# Interface substitutions in a minibinder against epoxide hydrolase EphG

The starting design is a 63-residue minibinder that lays its five β-strands against strands and neighbouring loops of the mycobacterial epoxide hydrolase EphG.

Target sequence: MAELTETSPETPETTEAIRAVEAFLNALQNEDFDTVDAALGDDLVYENVGFSRIRGGRRTATLLRRMQGRVGFEVKIHRIGADGAAVLTERTDALIIGPLRVQFWVCGVFEVDDGRITLWRDYFDVYDMFKGLLRGLVALVVPSLKATL

Starting design: MSEEEREVVVYLYDEDGNPVKVRIKRRIDPEDRNYIIEIYGPKPSYRWVFDEDGRYIGAERLD

Here is the predicted structure of the unmutated complex.
Amino acid sequence: MAELTETSPETPETTEAIRAVEAFLNALQNEDFDTVDAALGDDLVYENVGFSRIRGGRRTATLLRRMQGRVGFEVKIHRIGADGAAVLTERTDALIIGPLRVQFWVCGVFEVDDGRITLWRDYFDVYDMFKGLLRGLVALVVPSLKATL
Amino acid sequence: MSEEEREVVVYLYDEDGNPVKVRIKRRIDPEDRNYIIEIYGPKPSYRWVFDEDGRYIGAERLD
């Protein structure tokens, strides 16, 4: 029988896992790809809604680095928690392409092993992303509608 | 008094390209005002619980 407690036992593992995920997301936002490379495990599985799974931390980091200068990333973490090595994040992400800003809700699950991320799985509502895209397009001509974090 | 409950269905793809259905539910429990996120699929499924200030309380494996 699994039951919730008021506070999960803190362990070095859960604290380290949360810190690793926070550091990774912050590094993406700041385009600190050396930290991104260090944060992703060689055995990483990256899953995202609507895209094929990508395996390998180095391959994933290379792809993300290629987006530098083309697609910006900003994130606000609303909630973060860990159960053992698994980490849940509830976030609002923004993708920035030139003047276009697309902002949408994301729920991400990570797994962390030995300080490195081995699973990165982002879920988002396609309807919410579509509304974010429409808002971003309208904001190109009505700047007061531009979303912020 | 029910807080707004939201459910989203999304699809991930396994190694063979087959869709895996995922349901994500989020709600506020009206009794304790905890914020609950439940993710069903792929396994393991979890219920994640946060208090009304956004602090993590705990998680429960559902399967």
């Amino acid at each position: 029988m699994a039951e919730l407690t008021e506070t999960s036992p803190e362990t070095p593992e859960t604290t380290e896992a949360i810190r690793a995920v926070e550091a990774f997301l912050n590094a993406l936002q700041n385009e600190d790809f050396d930290t991104v490379d260090a944060a992703l495990g060689d055995d990483l599985v990256y899953e995202n809604v609507g895209f094929s799974r990508i395996r390998g931390g180095r391959r994933t980091a290379t792809l993300l680095r290629r987006m530098q200068g083309r697609v910006g990333f900003e994130v606000k973490i609303h909630r973060i928690g860990a159960d053992g090595a698994a980490v849940l994040t509830e976030r609002t992400d923004a993708l920035i392409i030139g003047p276009l800003r697309v902002q949408f809700w994301v729920c991400g699950v990570f797994e962390v092993d030995d300080g490195r991320i081995t699973l990165w799985r982002d879920y988002f509502d396609v309807y919410d992303m579509f509304k974010g895209l429409l808002r971003g397009l309208v904001a190109l001509v009505v700047p007061s509608l531009k979303a912020t974090l | 008094m029910s807080e707004e409950e939201r459910e989203v269905v999304v699809y991930l793809y396994d190694e063979d390209g087959n869709p895996v259905k995922v349901r994500i539910k989020r709600r506020i429990d009206p009794e304790d005002r905890n914020y609950i996120i439940e993710i069903y699929g792929p396994k393991p499924s979890y219920r994640w619980v946060f208090d009304e200030d956004g602090r993590y309380i705990g998680a429960e494996r559902l399967d």

Binder Leu12, Val22, Ile24 and Ile39 gather around target Tyr123, while binder Ile37, Trp48 and Phe50 cover target Leu88. Salt bridges link binder Glu15 to target Arg53 and Arg55, and binder Arg26 to target Glu90.

All structures and effects described here are computational predictions, and none has been confirmed by experiment. Each round modifies the parent sequence, meaning the best design so far, and is compared with it.

## Round 1: Val22 to Glu and Ala59 to Phe

Changing binder Val22 to Glu and Ala59 to Phe is predicted to be damaging. In the parent, Val22 on strand 2 rests against target Tyr123, and Ala59 on strand 5 against target Asp83. The variant cannot be placed reliably, so its contacts are unknown. Either a charge in the hydrophobic cluster or the bulky ring could be responsible.

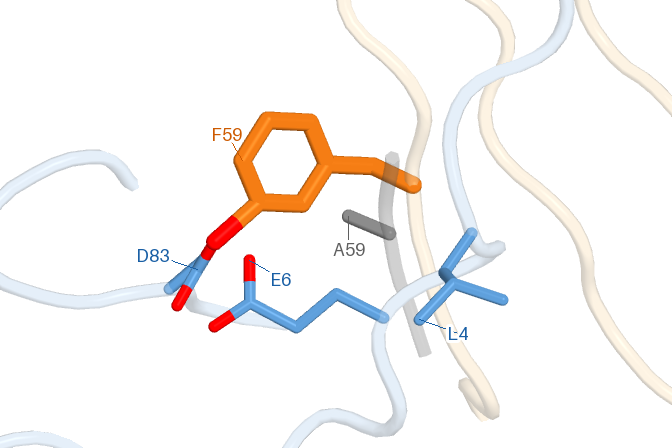
Binder Ala59 to Phe, with the old side chain in gray, the new one in orange, and target Leu4, Glu6 and Asp83 in blue. The close-ups each come from a single predicted structure, whose polar contacts are dashed; only those that persist from model to model count as bonds in the text.

## Round 2: Val22 to Glu, Tyr35 to Trp and Ile57 to Leu

Val22 to Glu, now with Tyr35 to Trp and Ile57 to Leu, again ranks lower. The parent's Tyr35, on strand 3, lies against target Arg79 and hydrogen-bonds to target Glu90, and its Ile57, on strand 5, touches target Glu6. No dependable binding mode emerges. Glu22 is common to both rounds so far, which makes it a suspect without isolating it.

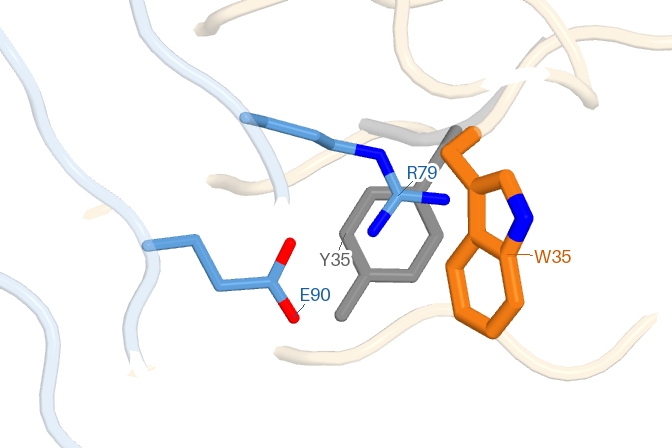
Binder Tyr35 to Trp beside target Arg79 and Glu90.

## Round 3: Tyr11 to Leu, Leu12 to Gln and Pro42 to Tyr

The variant carrying Tyr11 to Leu, Leu12 to Gln and Pro42 to Tyr is expected to be a weaker binder. On the parent's strand 1, Tyr11 only grazes target Val49 and Gly50, whereas Leu12 nestles among target Val49, Arg121 and Tyr123. Binder Pro42 meets the same arginine from a loop. A polar amide may suit the leucine's site poorly, but the variant's placement is too uncertain to tell.

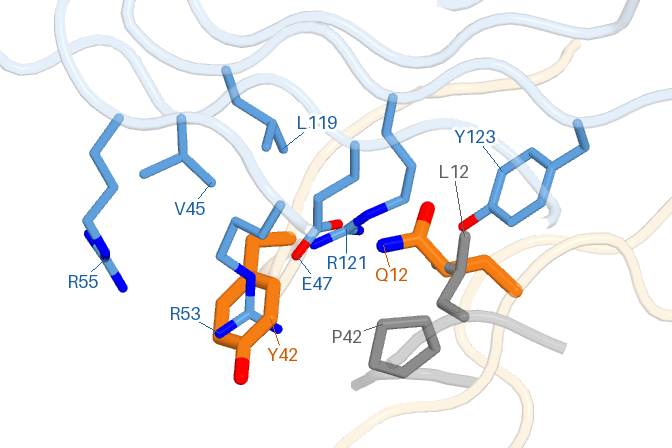
Binder Leu12 to Gln and Pro42 to Tyr, overlaid on the parent's pose, with target residues including Glu47, Arg121 and Tyr123.

## Round 4: Arg26 to His

Arg26 to His is predicted to be tolerated, ranking about level with the parent sequence, which is retained. On strand 2, histidine keeps the contact with target Trp105 but gives up the salt bridge to target Glu90, and binder Leu12 gains a contact with target Asn48. That salt bridge therefore appears dispensable.

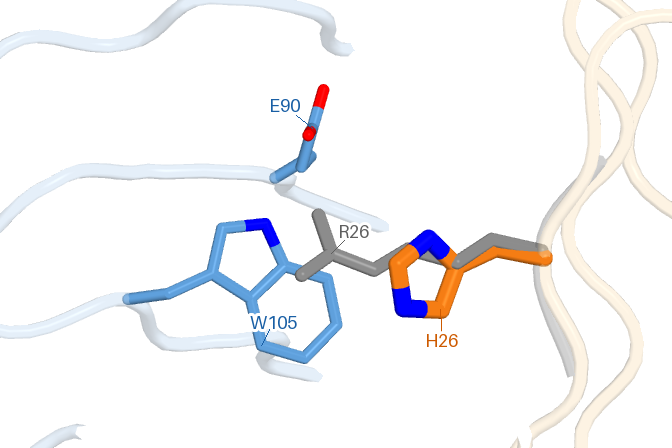
Binder Arg26 to His near target Glu90 and Trp105.

## Round 5: Ile39 to Phe

Ile39 to Phe is predicted to destabilize the complex. The isoleucine projects from strand 3 onto target Tyr123, and its replacement leaves the binder without a well-defined position. Since both side chains are hydrophobic, shape is the likely issue: a rigid ring may not fit where a compact, branched residue does.

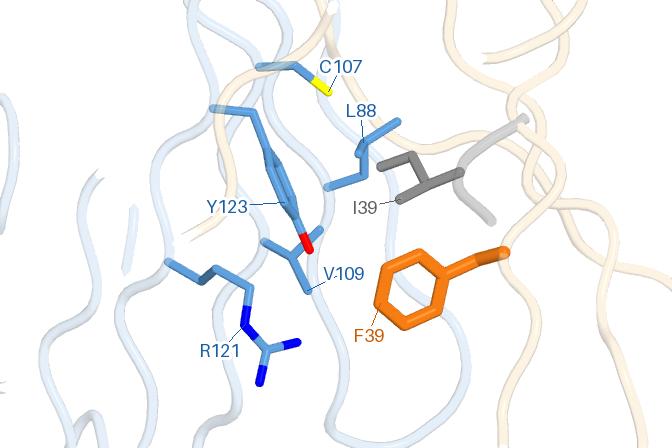
Binder Ile39 to Phe, overlaid on the parent's pose, with target Leu88, Cys107, Val109, Arg121 and Tyr123.

## Round 6: Glu15 to Asp

Glu15 to Asp outperforms the parent in silico by a wide margin. This binder loop residue keeps its salt bridges to target Arg53 and Arg55, although it no longer lies along Arg53, and binder Tyr13 loses its backbone hydrogen bond to that arginine. Aspartate is one methylene shorter and may hold the charge in place with less flexibility, but the contacts alone do not explain the gain. Asp15 is carried forward.

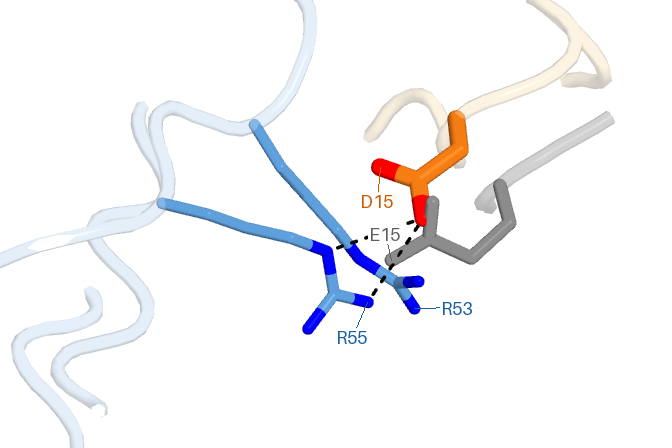
Binder Glu15 to Asp with target Arg53 and Arg55.

## Round 7: Ala59 to Glu

Ala59 to Glu is predicted to be strongly damaging. Like the alanine, the glutamate sits against target Asp83, but it brings two negative charges together, making repulsion the probable cause. The salt bridge from binder Arg26 to target Glu90 also disappears, although round 4 suggests that this costs little.

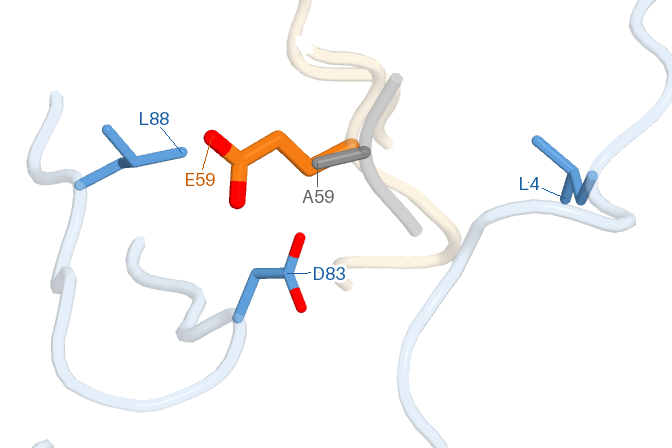
Binder Ala59 to Glu near target Leu4, Asp83 and Leu88.

## Round 8: Tyr35 to Trp

On its own, Tyr35 to Trp ranks lower than the parent sequence. The indole still meets target Arg79, but the contact and hydrogen bond with target Glu90 are gone. Binder Arg26 shifts from target Trp105 toward Glu90 and the like-charged Arg79, and binder Tyr11 loses a backbone hydrogen bond to target Gly50. Tyrosine seems better suited because it offers both a ring for the arginine and a well-placed hydroxyl for the glutamate.

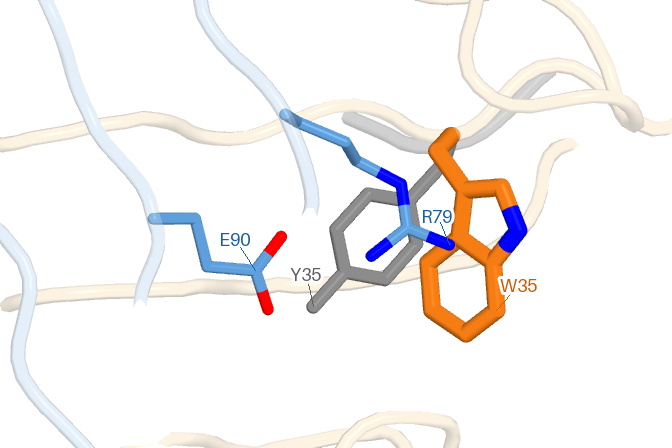
Binder Tyr35 to Trp with target Arg79 and Glu90.

## Round 9: Pro42 to Tyr and Ala59 to Phe

Pairing Pro42 to Tyr with Ala59 to Phe is expected to give a much weaker binder. Compact residues facing target Arg121 and Asp83, respectively, both become large aromatics, and no trustworthy complex results. Crowding or loss of the proline's restraint on the loop could contribute, but the two substitutions cannot be separated.

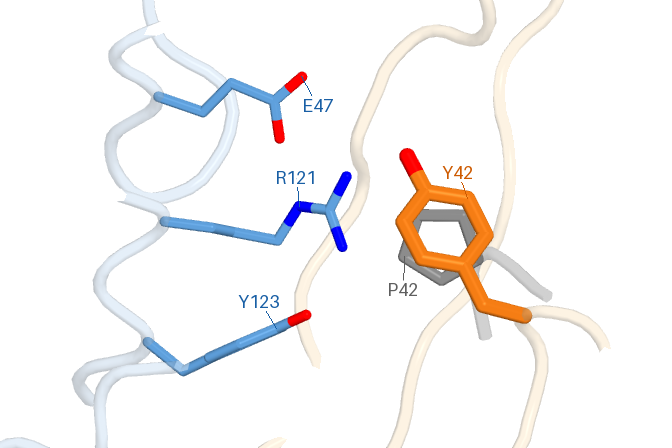
Binder Pro42 to Tyr near target Glu47, Arg121 and Tyr123.

## Round 10: Tyr35 to Leu and Pro42 to Glu

Tyr35 to Leu with Pro42 to Glu underperforms markedly in silico. Binder Glu42 gains a salt bridge to target Arg121 and a hydrogen bond to target Tyr123, but also approaches the negative charge of target Glu47. Binder Leu35 retains target Arg79 and loses Glu90, as tryptophan did, and binder Arg26 again nears target Arg79. The new polar bonds apparently cannot offset these liabilities.

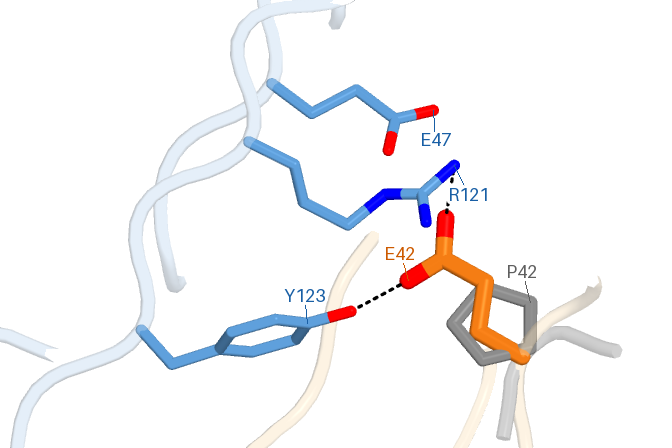
Binder Pro42 to Glu among target Glu47, Arg121 and Tyr123.

## Round 11: Tyr13 to Pro and Ala59 to Phe

Together, Tyr13 to Pro and Ala59 to Phe are predicted to destabilize the complex substantially. Binder position 13 trades its contact with target Gly50 for packing and a backbone hydrogen bond with target Arg53, while Phe59 stays on target Asp83. Binder Pro42 and Trp48 lose touch with target Arg121 and Ala86, respectively. Proline lacks an amide hydrogen and may distort strand 1, though the phenylalanine could equally be at fault.

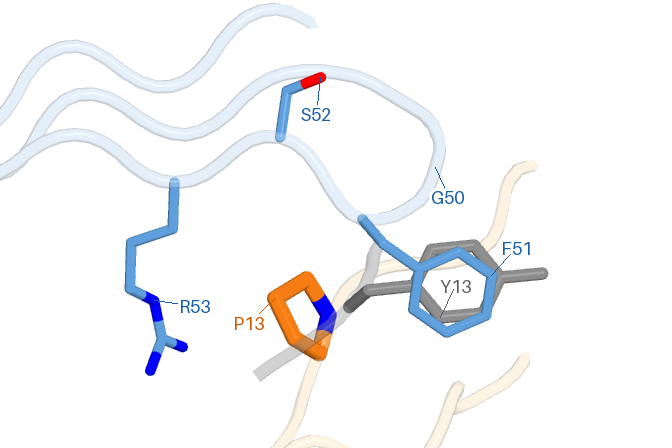
Binder Tyr13 to Pro alongside target Gly50, Phe51, Ser52 and Arg53.

## Round 12: Leu12 to Gln, Trp48 to Phe and Ala59 to Phe

The combination of Leu12 to Gln, Trp48 to Phe and Ala59 to Phe ranks far lower. Binder Gln12 keeps target Val49 and Tyr123 but loses Asn48 and Arg121. On strand 4, the smaller Phe48 holds target Leu88 and picks up Gly81 while releasing Ala82, Asp83 and Ala86. Binder Phe59 still touches target Asp83. Thinner packing may explain the drop, but no single substitution can be blamed.

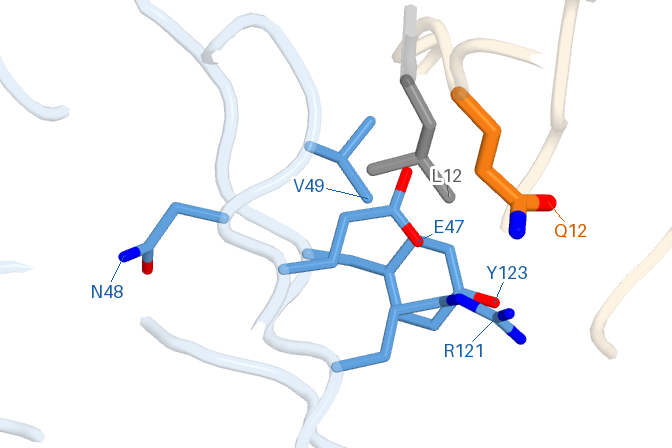
Binder Leu12 to Gln with target Glu47, Asn48, Val49, Arg121 and Tyr123.

## Round 13: Leu12 to Gln and Tyr35 to Trp

Leu12 to Gln with Tyr35 to Trp is predicted to be severely damaging. The pair alters both the hydrophobic contact around target Val49 and the hydrogen-bond partner of target Glu90, and the binding mode is unresolved. The drop exceeds that for Trp35 alone in the same parent, suggesting that Gln12 adds its own penalty.

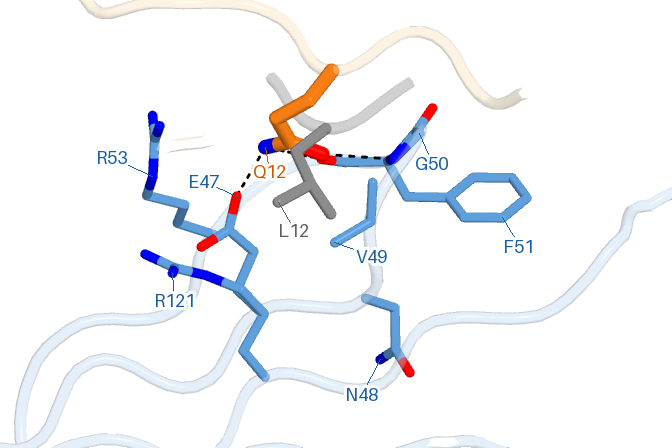
Binder Leu12 to Gln near target residues including Asn48, Val49 and Arg121.

## Round 14: Tyr56 to Phe and Glu60 to Lys

Tyr56 to Phe with Glu60 to Lys is predicted to be advantageous. In a binder loop, Phe56 gives up the tyrosine's hydrogen bond to the backbone of target Ala82, yet stays against target Gly81 and Ala82 and reaches Ser8. On strand 5, Glu60 only brushed target Thr5, whereas Lys60 lies against target Glu6, where a positive charge may be more welcome. Binder Ile57 and Ala59 also gain backbone hydrogen bonds to target Ser8. Closer engagement of the target's N-terminal segment plausibly explains the joint gain, and both substitutions enter the parent sequence.

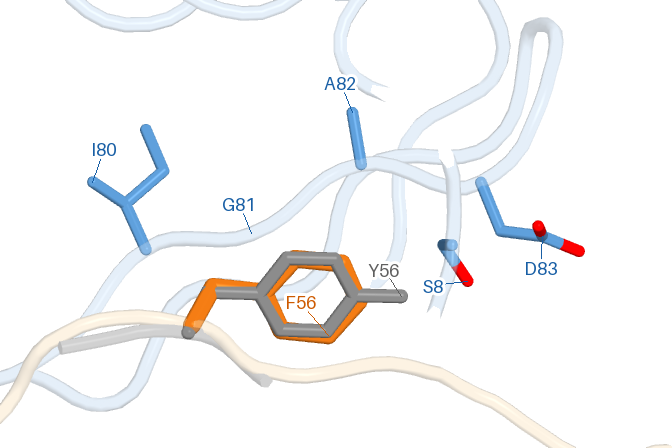
Binder Tyr56 to Phe with target Ser8 and Ile80 through Asp83.

## Round 15: Tyr13 to Gln, Val22 to Tyr and Trp48 to Phe

With Tyr13 to Gln, Val22 to Tyr and Trp48 to Phe, the design is expected to be a stronger binder. Binder position 13 moves from target Gly50 to Phe51 and Ser52, hydrogen-bonding to the serine. Binder Tyr22 preserves the valine's contact with target Tyr123 and extends to Arg121, adding packing and a hydrogen bond. Binder Phe48 covers target Gly81 through Asp83 and Leu88, but no longer Ala86 or Val87.

Elsewhere, binder Val10 switches from target Val49 to Tyr123, and binder Ile39 and Tyr46 reach target Leu88 and Asp83, respectively. Binder Tyr11 loses its backbone bond to target Gly50, and binder Asp15 its salt bridge to target Arg53. The gain belongs to the set, and all three substitutions are kept.

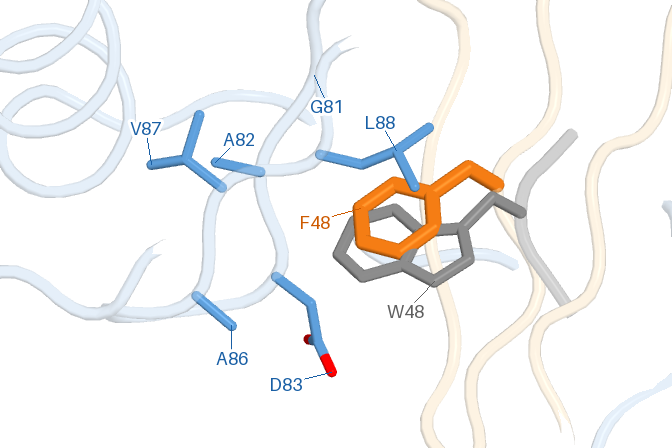
Binder Trp48 to Phe with target Gly81 through Asp83 and Ala86 through Leu88.

## Round 16: Tyr22 to Phe

Tyr22 to Phe ranks far lower than the new parent sequence. The ring remains on target Tyr123, but both the hydrogen bond and the packing with target Arg121 vanish. Binder Leu12 also loses target Asn48 and Arg121, and binder Val10 loses target Tyr123. A restored salt bridge from binder Asp15 to target Arg53 and a contact between binder Ile24 and target Trp105 do not compensate. Because only a hydroxyl is removed, its bond to the arginine probably anchors this part of the interface.

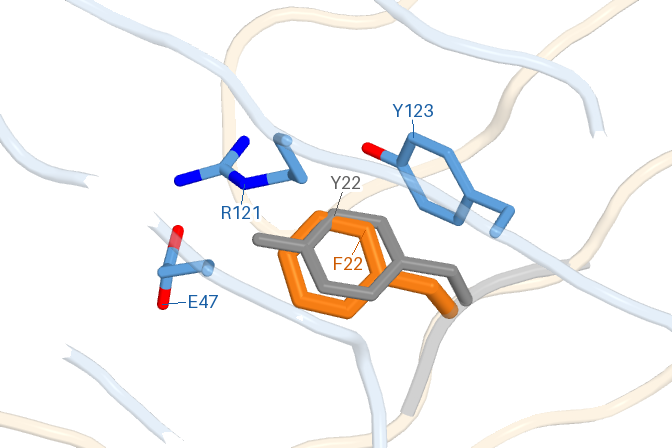
Binder Tyr22 to Phe beside target Glu47, Arg121 and Tyr123.

## Round 17: Ala59 to Met

Ala59 to Met is predicted to be tolerated, with essentially unchanged rank, and is not adopted. Methionine maintains the contact with target Asp83 and a backbone hydrogen bond to target Ser8. Among other shifts, binder Tyr46 moves from target Asp83 and Ala86 to Val109, and binder Ile39 releases target Leu88. The site apparently accepts a longer, flexible, neutral side chain, which supports charge as the problem with Glu59.

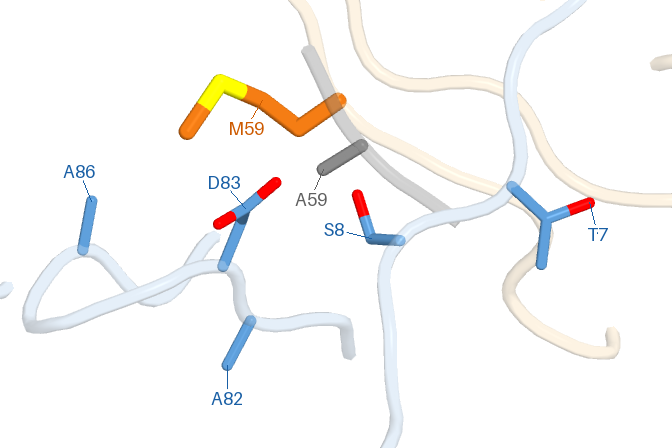
Binder Ala59 to Met near target Thr7, Ser8, Ala82, Asp83 and Ala86.

## The final design

The best design is the round 15 variant, which ranks far higher than the start and has a confidently predicted interface. It carries Tyr13 to Gln, Glu15 to Asp, Val22 to Tyr, Trp48 to Phe, Tyr56 to Phe and Glu60 to Lys.

Final sequence: MSEEEREVVVYLQDDDGNPVKYRIKRRIDPEDRNYIIEIYGPKPSYRFVFDEDGRFIGAKRLD

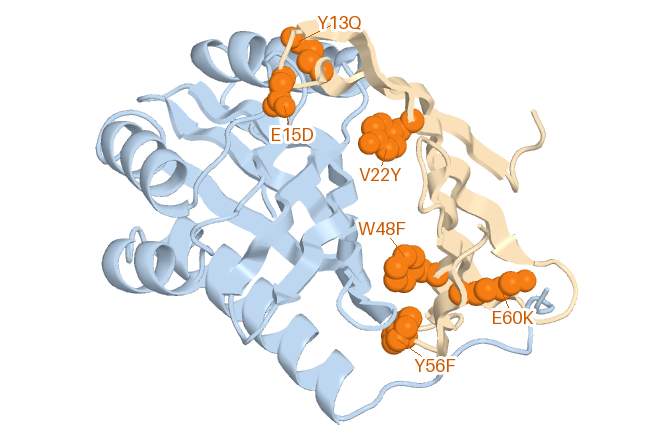
The final complex, with the target in pale blue, the binder in pale orange and side chains that differ from the start as orange spheres.

## What EphG wants from a binder

The predictions favor a hydrophobic sheet face over target Tyr123 and Leu88, built from aliphatic residues at binder positions 10, 12, 24, 37 and 39. Aromatics at binder positions 48, 50 and 56 extend it across the target strand around Gly81.

Three polar choices on the binder have support from single substitutions: Asp15 facing target Arg55, Tyr22 hydrogen-bonded to target Arg121, and Tyr35 hydrogen-bonded to target Glu90. Binder Gln13, Phe48, Phe56 and Lys60 are favored only as parts of combinations. Binder position 26 accepts arginine or histidine, and position 59 alanine or methionine.

The predictions disfavor an acidic residue beside target Asp83, phenylalanine at binder position 22 or 39, tryptophan at 35 and probably glutamine at 12. Binder Glu22, Pro13, Leu35, Phe59 and replacements for Pro42 appear only in lower-ranking combinations, so they warrant caution although their individual effects remain unresolved.